Designing a minibinder against an acyl-CoA thioesterase

The target, an acyl-CoA thioesterase from Bdellovibrionota: MNDYILTYRKLVMPDDLNHAKTLFGGRLLQWADEAAVIYAMCQIGSKSIVTLKMSEVLFKNPARSGDVLEFWTRKGRVGKSSLVVECVVIRKTVQAPQELPTPPAVKEDKFKNPENIILSCDFSFVHVDEDGRPAPHKLAKG

The starting binder, 79 residues long: SSVKSFLVNKKEKTHVVDIDGVKFEVDIKELIKKREEGESAVSLDVYDKKRKRRYIAFVFVEPVEDPDYVSVNVFLKPQ

Modelled complex:
């Protein structure tokens, strides 16, 4: 939980909605993929990665226009050439105005409120060489 | 990358998805079964012979108002 980092934010706009006025699941997955790719590139220190799969996909609660979504990512399983990125998408709770600048210090456990969890999923990536073959990354296992 | 959805009758065994000339089959009964089992999406490897390019497709179904149909949703990404 406390090893998740906030990688990406999106405001849900009317053009992102289905006919039921909730965020298209495909759009949400596209954004989660972008967050996971950004995280993986930064962790590996290379743009040369390939998506192997998405897994453990759970659409937990709908999102609606005006919702601010936070894309939290962390390392999952680390192989010699591979990396799993674990992603949780949270609806930001908008409350009274906050004093600024507030450092991003200790966060309450954002994952405890199940109503605000929109999506959880895992992305599997492999680092590749110039020929597209798996190549070791320098990320330490564990 | 492309995000598309298709209205499909639940009784179809397979459905051919075509996104900008990239074609692949999806098994509708298997998608519905996976959703009922708690899995929301599947990953499919797709090869486009014309472009000589590999894609990964993330596919899931969502209910619609008409109980005889589902929405098949696809996120198609080049690899």
């Amino acid at each position: 939980m406390n090893d998740y980092i906030l990688t990406y934010r999106k405001l849900v706009m009317p053009d992102d909605l289905n006919h039921a006025k909730t965020l298209f699941g495909g759009r949400l997955l596209q954004w989660a993929d972008e967050a996971a790719v950004i995280y993986a590139m930064c962790q590996i220190g290379s743009k040369s990665i390939v998506t192997l799969k998405m897994s453990e996909v759970l659409f937990k609660n709908p999102a609606r226009s005006g919702d601010v979504l936070e894309f939290w990512t962390r390392k999952g399983r680390v192989g010699k050439s591979s990396l799993v990125v674990e992603c949780v998408v949270i609806r930001k709770t908008v409350q009274a105005p906050q004093e600024l600048p507030t450092p991003p210090a200790v966060k309450e456990d954002k994952f405890k409120n199940p109503e605000n969890i929109i999506l959880s999923c895992d992305f599997s990536f492999v680092h590749v060489d110039e020929d597209g073959r798996p190549a070791p990354h320098k990320l330490a296992k564990g | 990358s492309s995000v598309k959805s298709f209205l499909v009758n639940k009784k179809e065994k397979t459905h051919v998805v075509d996104i900008d000339g990239v074609k692949f089959e999806v098994d509708i009964k298997e998608l519905i079964k996976k959703r009922e089992e708690g899995e929301s999406a599947v990953s499919l490897d797709v090869y486009d012979k014309k472009r000589k390019r590999r894609y990964i497709a993330f596919v899931f179904v969502e209910p619609v108002e008409d109980p005889d149909y589902v929405s098949v949703n696809v996120f198609l990404k080049p690899q």

The target site combines a helical face, running from Gly25 past Leu29, Gln30 and Asp33, with a strand around Thr51 and Met54 and loops carrying Phe24 and Glu56 to Phe59. All structures and effects on binding here come from computation, not experiment. Each trial alters the incumbent, the best design so far.

1. Is Ser43Lys/Phe58Val/Phe60Ser/Phe75Val predicted to bind worse than the incumbent? Yes, far worse, and no reliable pose emerges. The binder's three strand phenylalanines had covered target residues including Leu29, Met54 and Phe59, while its Ser43 hydrogen-bonded to the Met54 backbone. Stripping so much nonpolar surface may be the cause, but no single swap can be blamed.

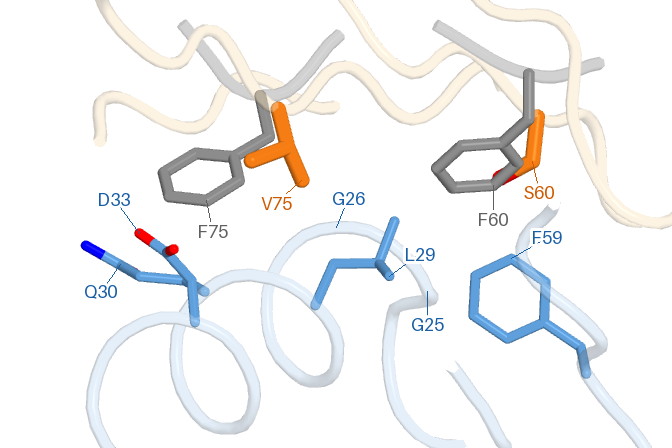
Phe75Val and Phe60Ser near target Leu29, Gln30 and Phe59, with old side chains gray, new ones orange and target residues blue. Each close-up shows one of several predicted models, with close polar atoms joined by dashes; the text follows the consensus of the predictions, so the two can differ.

2. If Val3Leu/Phe75Tyr were the only difference, would predicted binding stay the same? No, it would increase, and both swaps are kept. On the binder's first strand, Leu3 adds target Arg27 to valine's contacts with Gly26 and Gln30. On the last strand, Tyr75 preserves the ring's packing and hydrogen-bonds to target Asp33. Either could explain the gain.

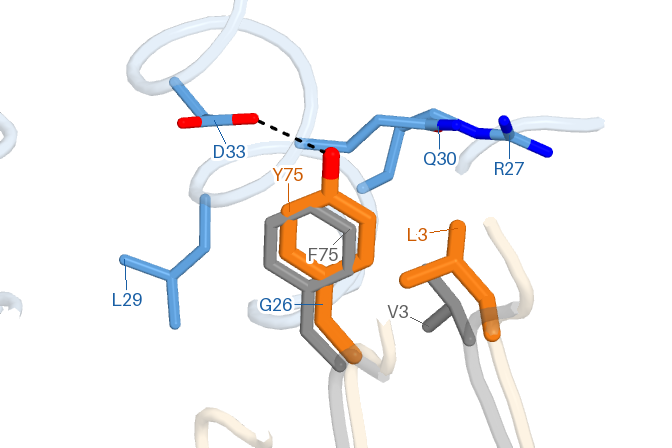
Phe75Tyr and Val3Leu with target Gly26, Arg27, Gln30 and Asp33.

3. Where does Phe58Tyr/Gln79Arg stand in predicted binding? About level with the incumbent, which stays. The binder's Tyr58 gains a hydrogen bond to target Asp33 as its Tyr75 loses one, suggesting a mere trade. At the binder's tail, Arg79 still bonds to the target's Thr51 backbone.

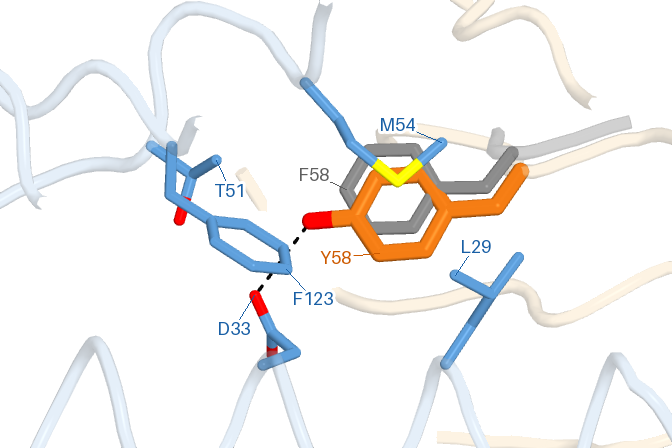
Phe58Tyr with target Leu29, Asp33, Met54 and Phe123.

4. If the incumbent acquires Val64Ser/Lys77Arg, which way does modelled binding move? Probably nowhere, and neither swap is kept. Arginine reproduces the lysine's salt bridge to target Asp33 and hydrogen bond to Thr51, so either positive side chain seems to serve. The binder's loop position 64 gives up touching target His19 at no evident cost.

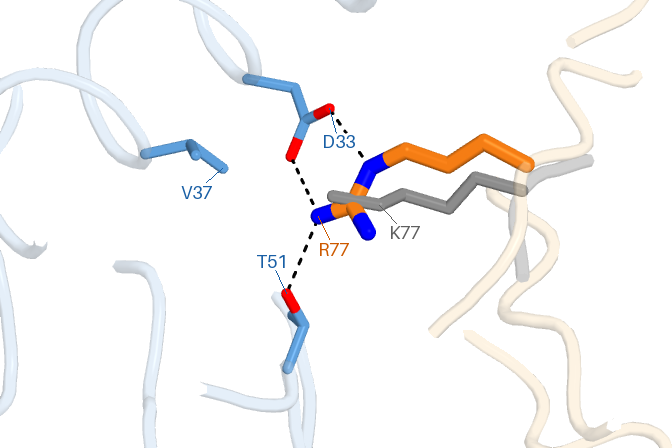
Lys77Arg with target Asp33, Val37 and Thr51.

5. How does Glu39Asn/Glu65Arg compare in predicted affinity? It closely matches the incumbent, which remains. Both positions lie in binder loops. Asn39 turns a glancing contact with target Val57 into a hydrogen bond to its backbone, without apparent benefit, and position 65 only grazes target His19 with either charge.

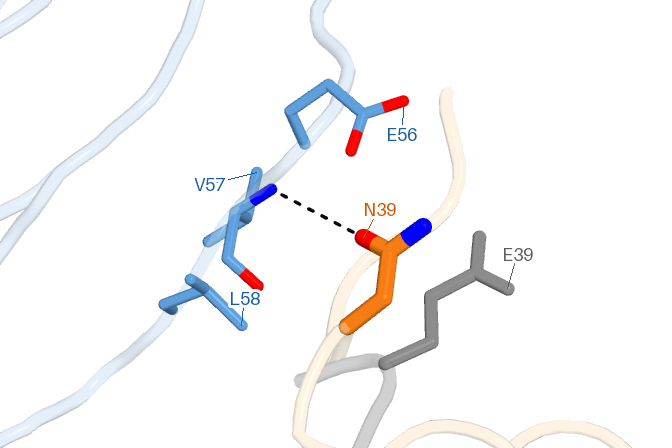
Glu39Asn beside target Glu56, Val57 and Leu58.

6. Is Asp45Pro/Phe60Ala expected to bind worse? No, far better, and both swaps carry forward. Pro45 loses a faint contact with target Leu52. Ala60 keeps only target Phe59, where the ring also reached Gly25, Gly26 and Leu29. Yet the binder's Ser5, Ser40 and Phe58 now pack against target Phe24, Leu58 and Leu29, respectively. Perhaps removing bulk lets the sheet settle closer, though proline may contribute.

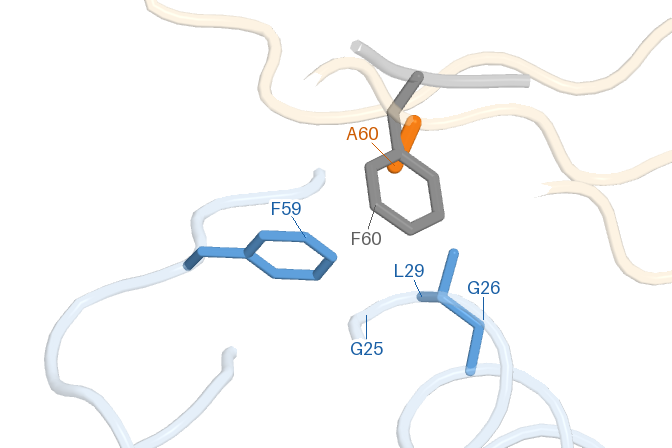
Phe60Ala with target Gly25, Gly26, Leu29 and Phe59.

7. With Phe58Leu as the only change, would computed binding hold steady? No, it would fall sharply, so phenylalanine stays. This strand position keeps target Leu29 and Met54 but loses Asp33 and Phe123, and the binder's tail loosens at target Thr51. Leucine seems to fill the space less well in this design.

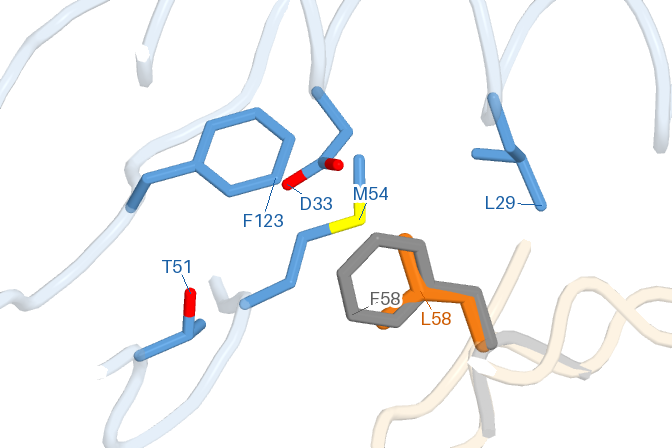
Phe58Leu with target Leu29, Asp33, Met54 and Phe123.

8. Where does Leu3Gln/Asn73Arg rank in predicted binding? Far behind the incumbent. Gln3 exchanges leucine's packing along the target helix for a hydrogen bond to Gln30. Arg73 packs against target Phe24 and Gly26, which asparagine only brushed, but brings positive charge near target Arg27. Lost packing and repulsion are both plausible causes.

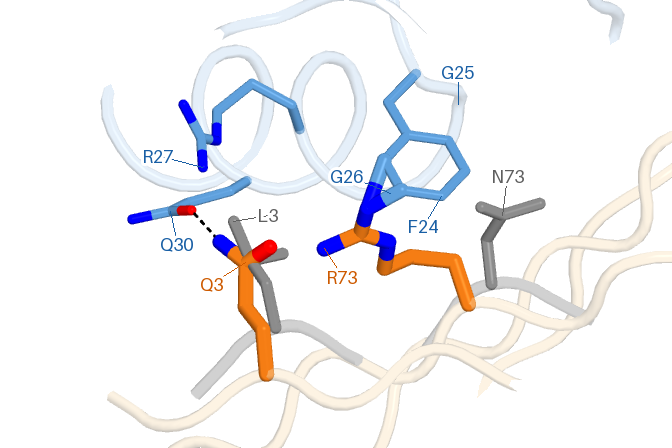
Leu3Gln and Asn73Arg with target Phe24, Gly26, Arg27 and Gln30.

9. Should the incumbent take on Asn73Ser, where would predicted binding go? It stays essentially flat, so the swap is set aside. Serine hydrogen-bonds to the target's Gly26 backbone, and the binder's Ala60 picks up target Gly25. A small polar residue evidently fits here without adding much.

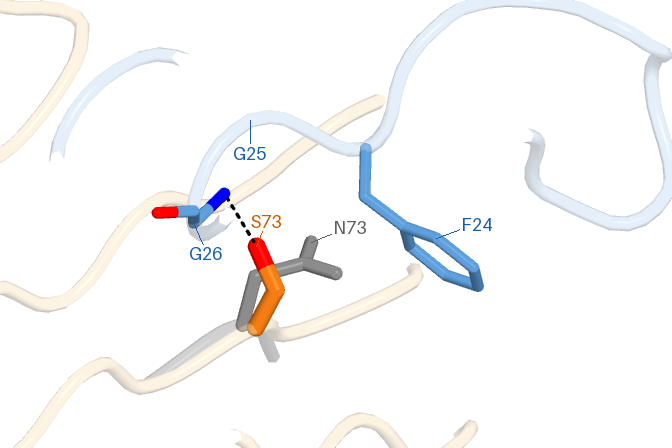
Asn73Ser beside target Phe24, Gly25 and Gly26.

10. How does Tyr75Leu/Lys77Tyr compare in expected affinity? It falls far short, with no trustworthy pose. The swaps remove the ring lying against target Gln30 and Asp33, along with the lysine's salt bridge to Asp33 and hydrogen bond to Thr51. This pair probably anchors the binder's last strand, though the two losses cannot be separated.

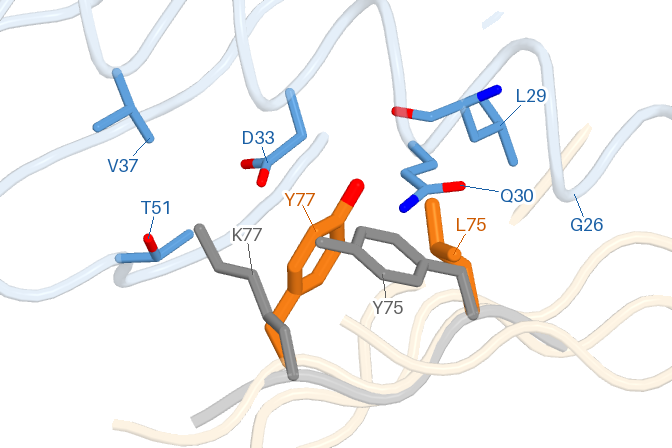
Lys77Tyr and Tyr75Leu, laid onto the earlier design's pose, near target Gln30, Asp33 and Thr51.

11. Is Ala60Val/Gln79Leu predicted to be a weaker binder? Yes, it is weaker. Val60 adds contacts with target Gly25 and Leu29, while Leu79 still touches target Val50 but loses the hydrogen bonds to Thr51. The binder's Tyr75 also slips off target Asp33. Crowding at 60 or a loosened tail could be responsible.

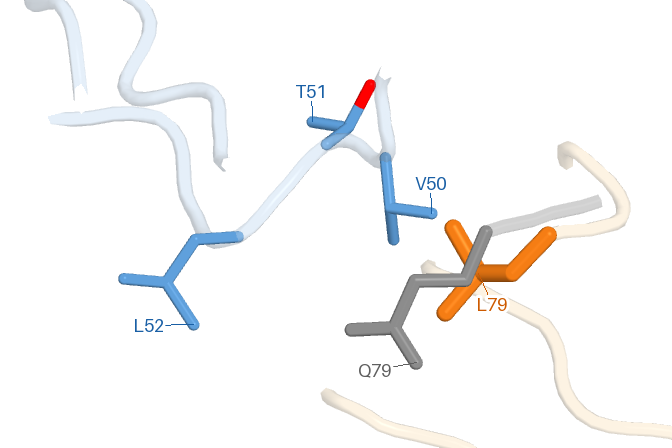
Gln79Leu with target Val50, Thr51 and Leu52.

12. If Glu39Val were the sole difference, would modelled binding be unchanged? No, it would rise, and the swap joins the incumbent. The glutamate sat close to the target's equally negative Glu56. Valine packs against that residue, the binder's Lys34 forms a salt bridge to it, and its Ala41 pairs backbones with target Val57. Relieved repulsion may help, but neutral asparagine, tried earlier with another swap, brought no gain, so valine's packing or shape probably matters too.

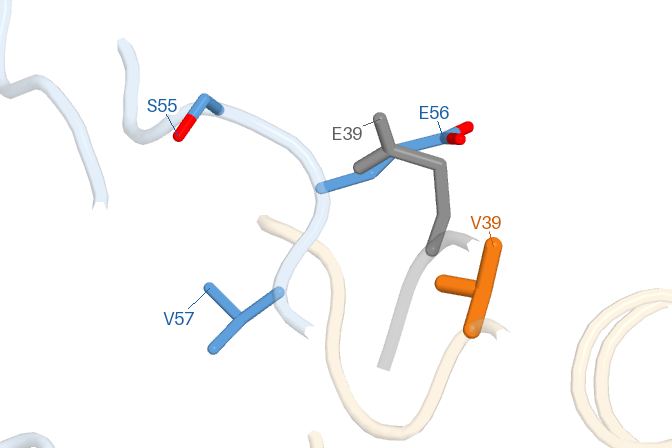
Glu39Val with target Ser55, Glu56 and Val57.

13. Where does Ser5Arg/Phe58Leu/Ser71Glu/Asn73Ser stand in computed binding? Ahead, and all four swaps are adopted. Arg5 packs on target Phe24, which serine only skimmed, and hydrogen-bonds to the Leu17 backbone. Glu71 grazes target Asn18, and Ser73 keeps a bond to the Gly26 backbone. The binder's Leu58 loses target Phe123 but this time retains Asp33. Since leucine hurt on its own earlier, the changed surroundings may accommodate it, or the other swaps may outweigh its cost.

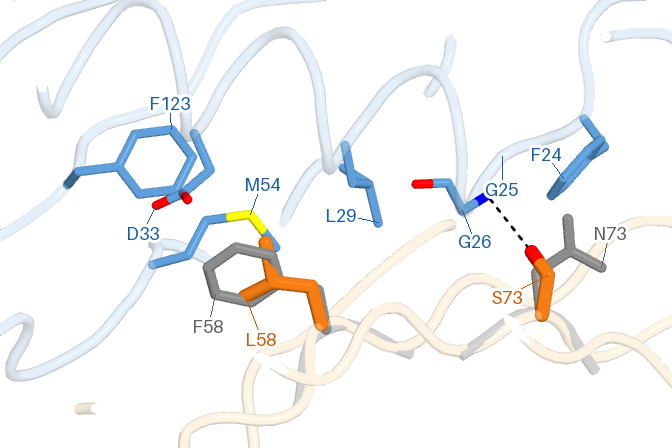
Phe58Leu and Asn73Ser with target Phe24, Gly26, Leu29, Asp33 and Met54.

14. If the incumbent reverts through Leu3Val, which way does predicted binding move? Hardly at all, and leucine stays. Valine gives up target Arg27 and Gln30 but keeps Gly26 and touches Phe24. Either aliphatic side chain appears to suit this spot.

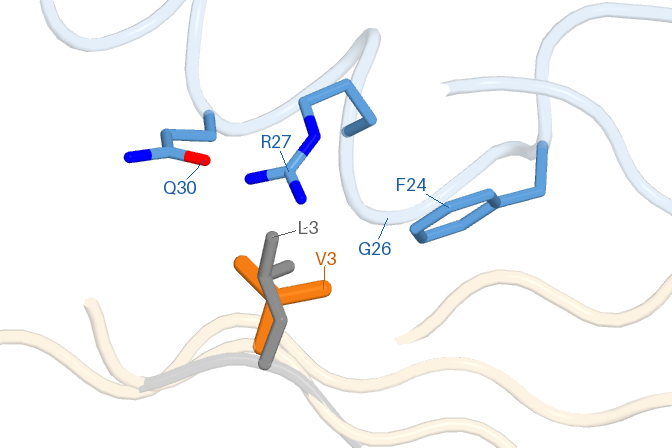
Leu3Val with target Phe24, Gly26, Arg27 and Gln30.

15. How does Lys77Arg/Gln79Arg compare in modelled affinity? It roughly matches the incumbent and is not retained. Arg77 again preserves the links to target Asp33 and Thr51. Arg79 adds packing on target Val50 and keeps the backbone pairing with Thr51, so the main attachments survive.

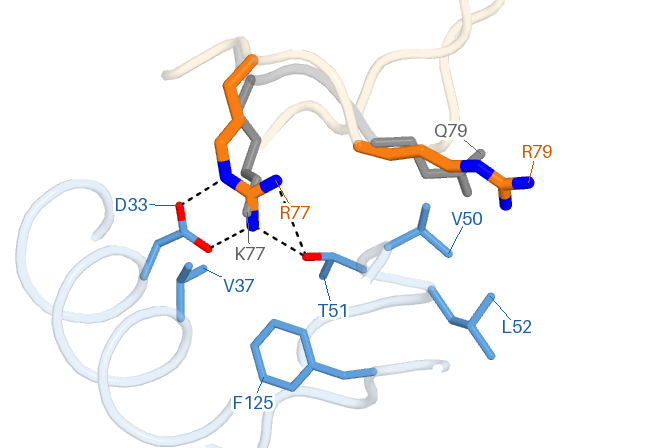
Lys77Arg and Gln79Arg with target Asp33, Val50 and Thr51.

16. Is Leu3Tyr expected to bind worse than the incumbent? Yes, it is worse. Tyrosine touches target Phe24 and Gly26, as valine did, but the binder's Arg5 loses its bond to target Leu17 and its Ser73 leaves Phe24. The large ring may be displacing its neighbors.

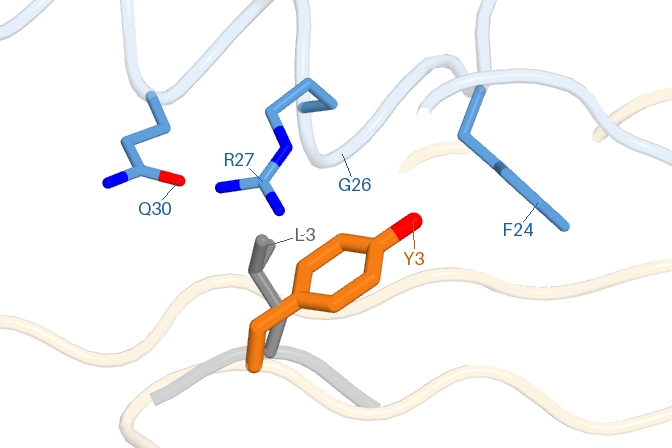
Leu3Tyr with target Phe24, Gly26, Arg27 and Gln30.

17. If Ala60Phe were the only difference, would predicted binding stay the same? No, it would decrease. The ring adds target Leu29 to alanine's contacts with Gly25 and Phe59, but the binder's Ser40 loses its hold on target Leu58 and Phe59. This isolated swap supports the idea that bulk at 60 props the surfaces apart.

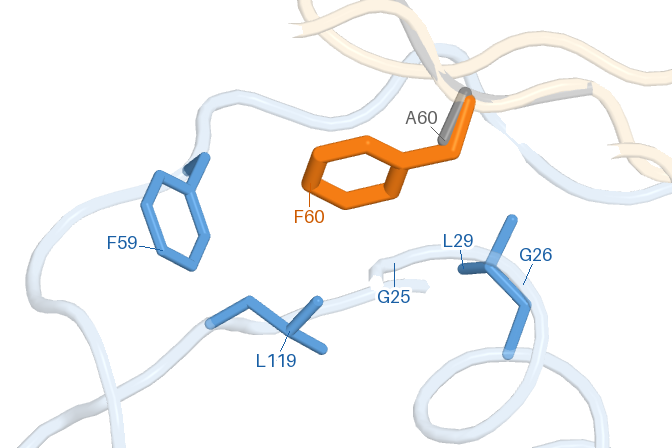
Ala60Phe with target Gly25, Gly26, Leu29 and Phe59.

The best design comes from trial 13 and is predicted, with a confidently modelled interface, to bind far better than the start. It carries Val3Leu/Ser5Arg/Glu39Val/Asp45Pro/Phe58Leu/Phe60Ala/Ser71Glu/Asn73Ser/Phe75Tyr.

Its sequence: SSLKRFLVNKKEKTHVVDIDGVKFEVDIKELIKKREEGVSAVSLPVYDKKRKRRYIALVAVEPVEDPDYVEVSVYLKPQ

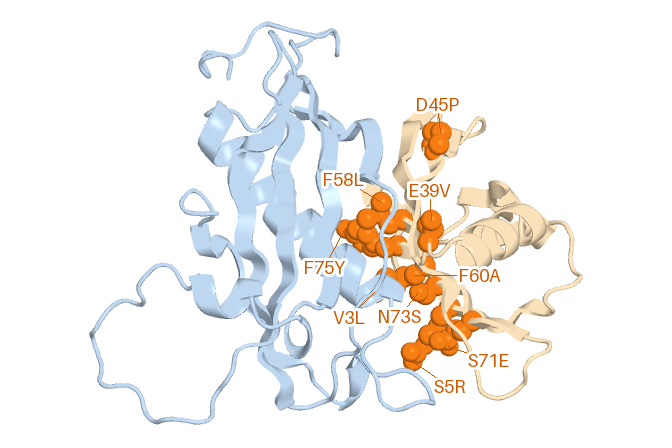
The final complex, with the target pale blue, the binder pale orange and side chains that differ from the start as orange spheres.

The predictions favor a binder sheet lying close against the target, with binder positions 40 and 41 pairing backbones with target Val57, and position 79 with Thr51. Along the target helix, they favor leucine or valine at binder position 3, a small polar residue at 73, tyrosine at 75, and lysine or arginine at 77 to meet target Asp33. Position 58 needs nonpolar bulk against target Leu29 and Met54, with leucine succeeding only alongside other swaps, while position 60 does best with alanine. Valine at 39 suits target Glu56, and arginine at 5 fits against target Phe24, though it was never tested alone.

The predictions argue against rings at binder positions 3 and 60 and glutamate beside target Glu56. Less certainly, since these came in combinations, they discourage arginine at 73 near target Arg27, leucine at 79, and giving up the ring at 75 together with the charge at 77.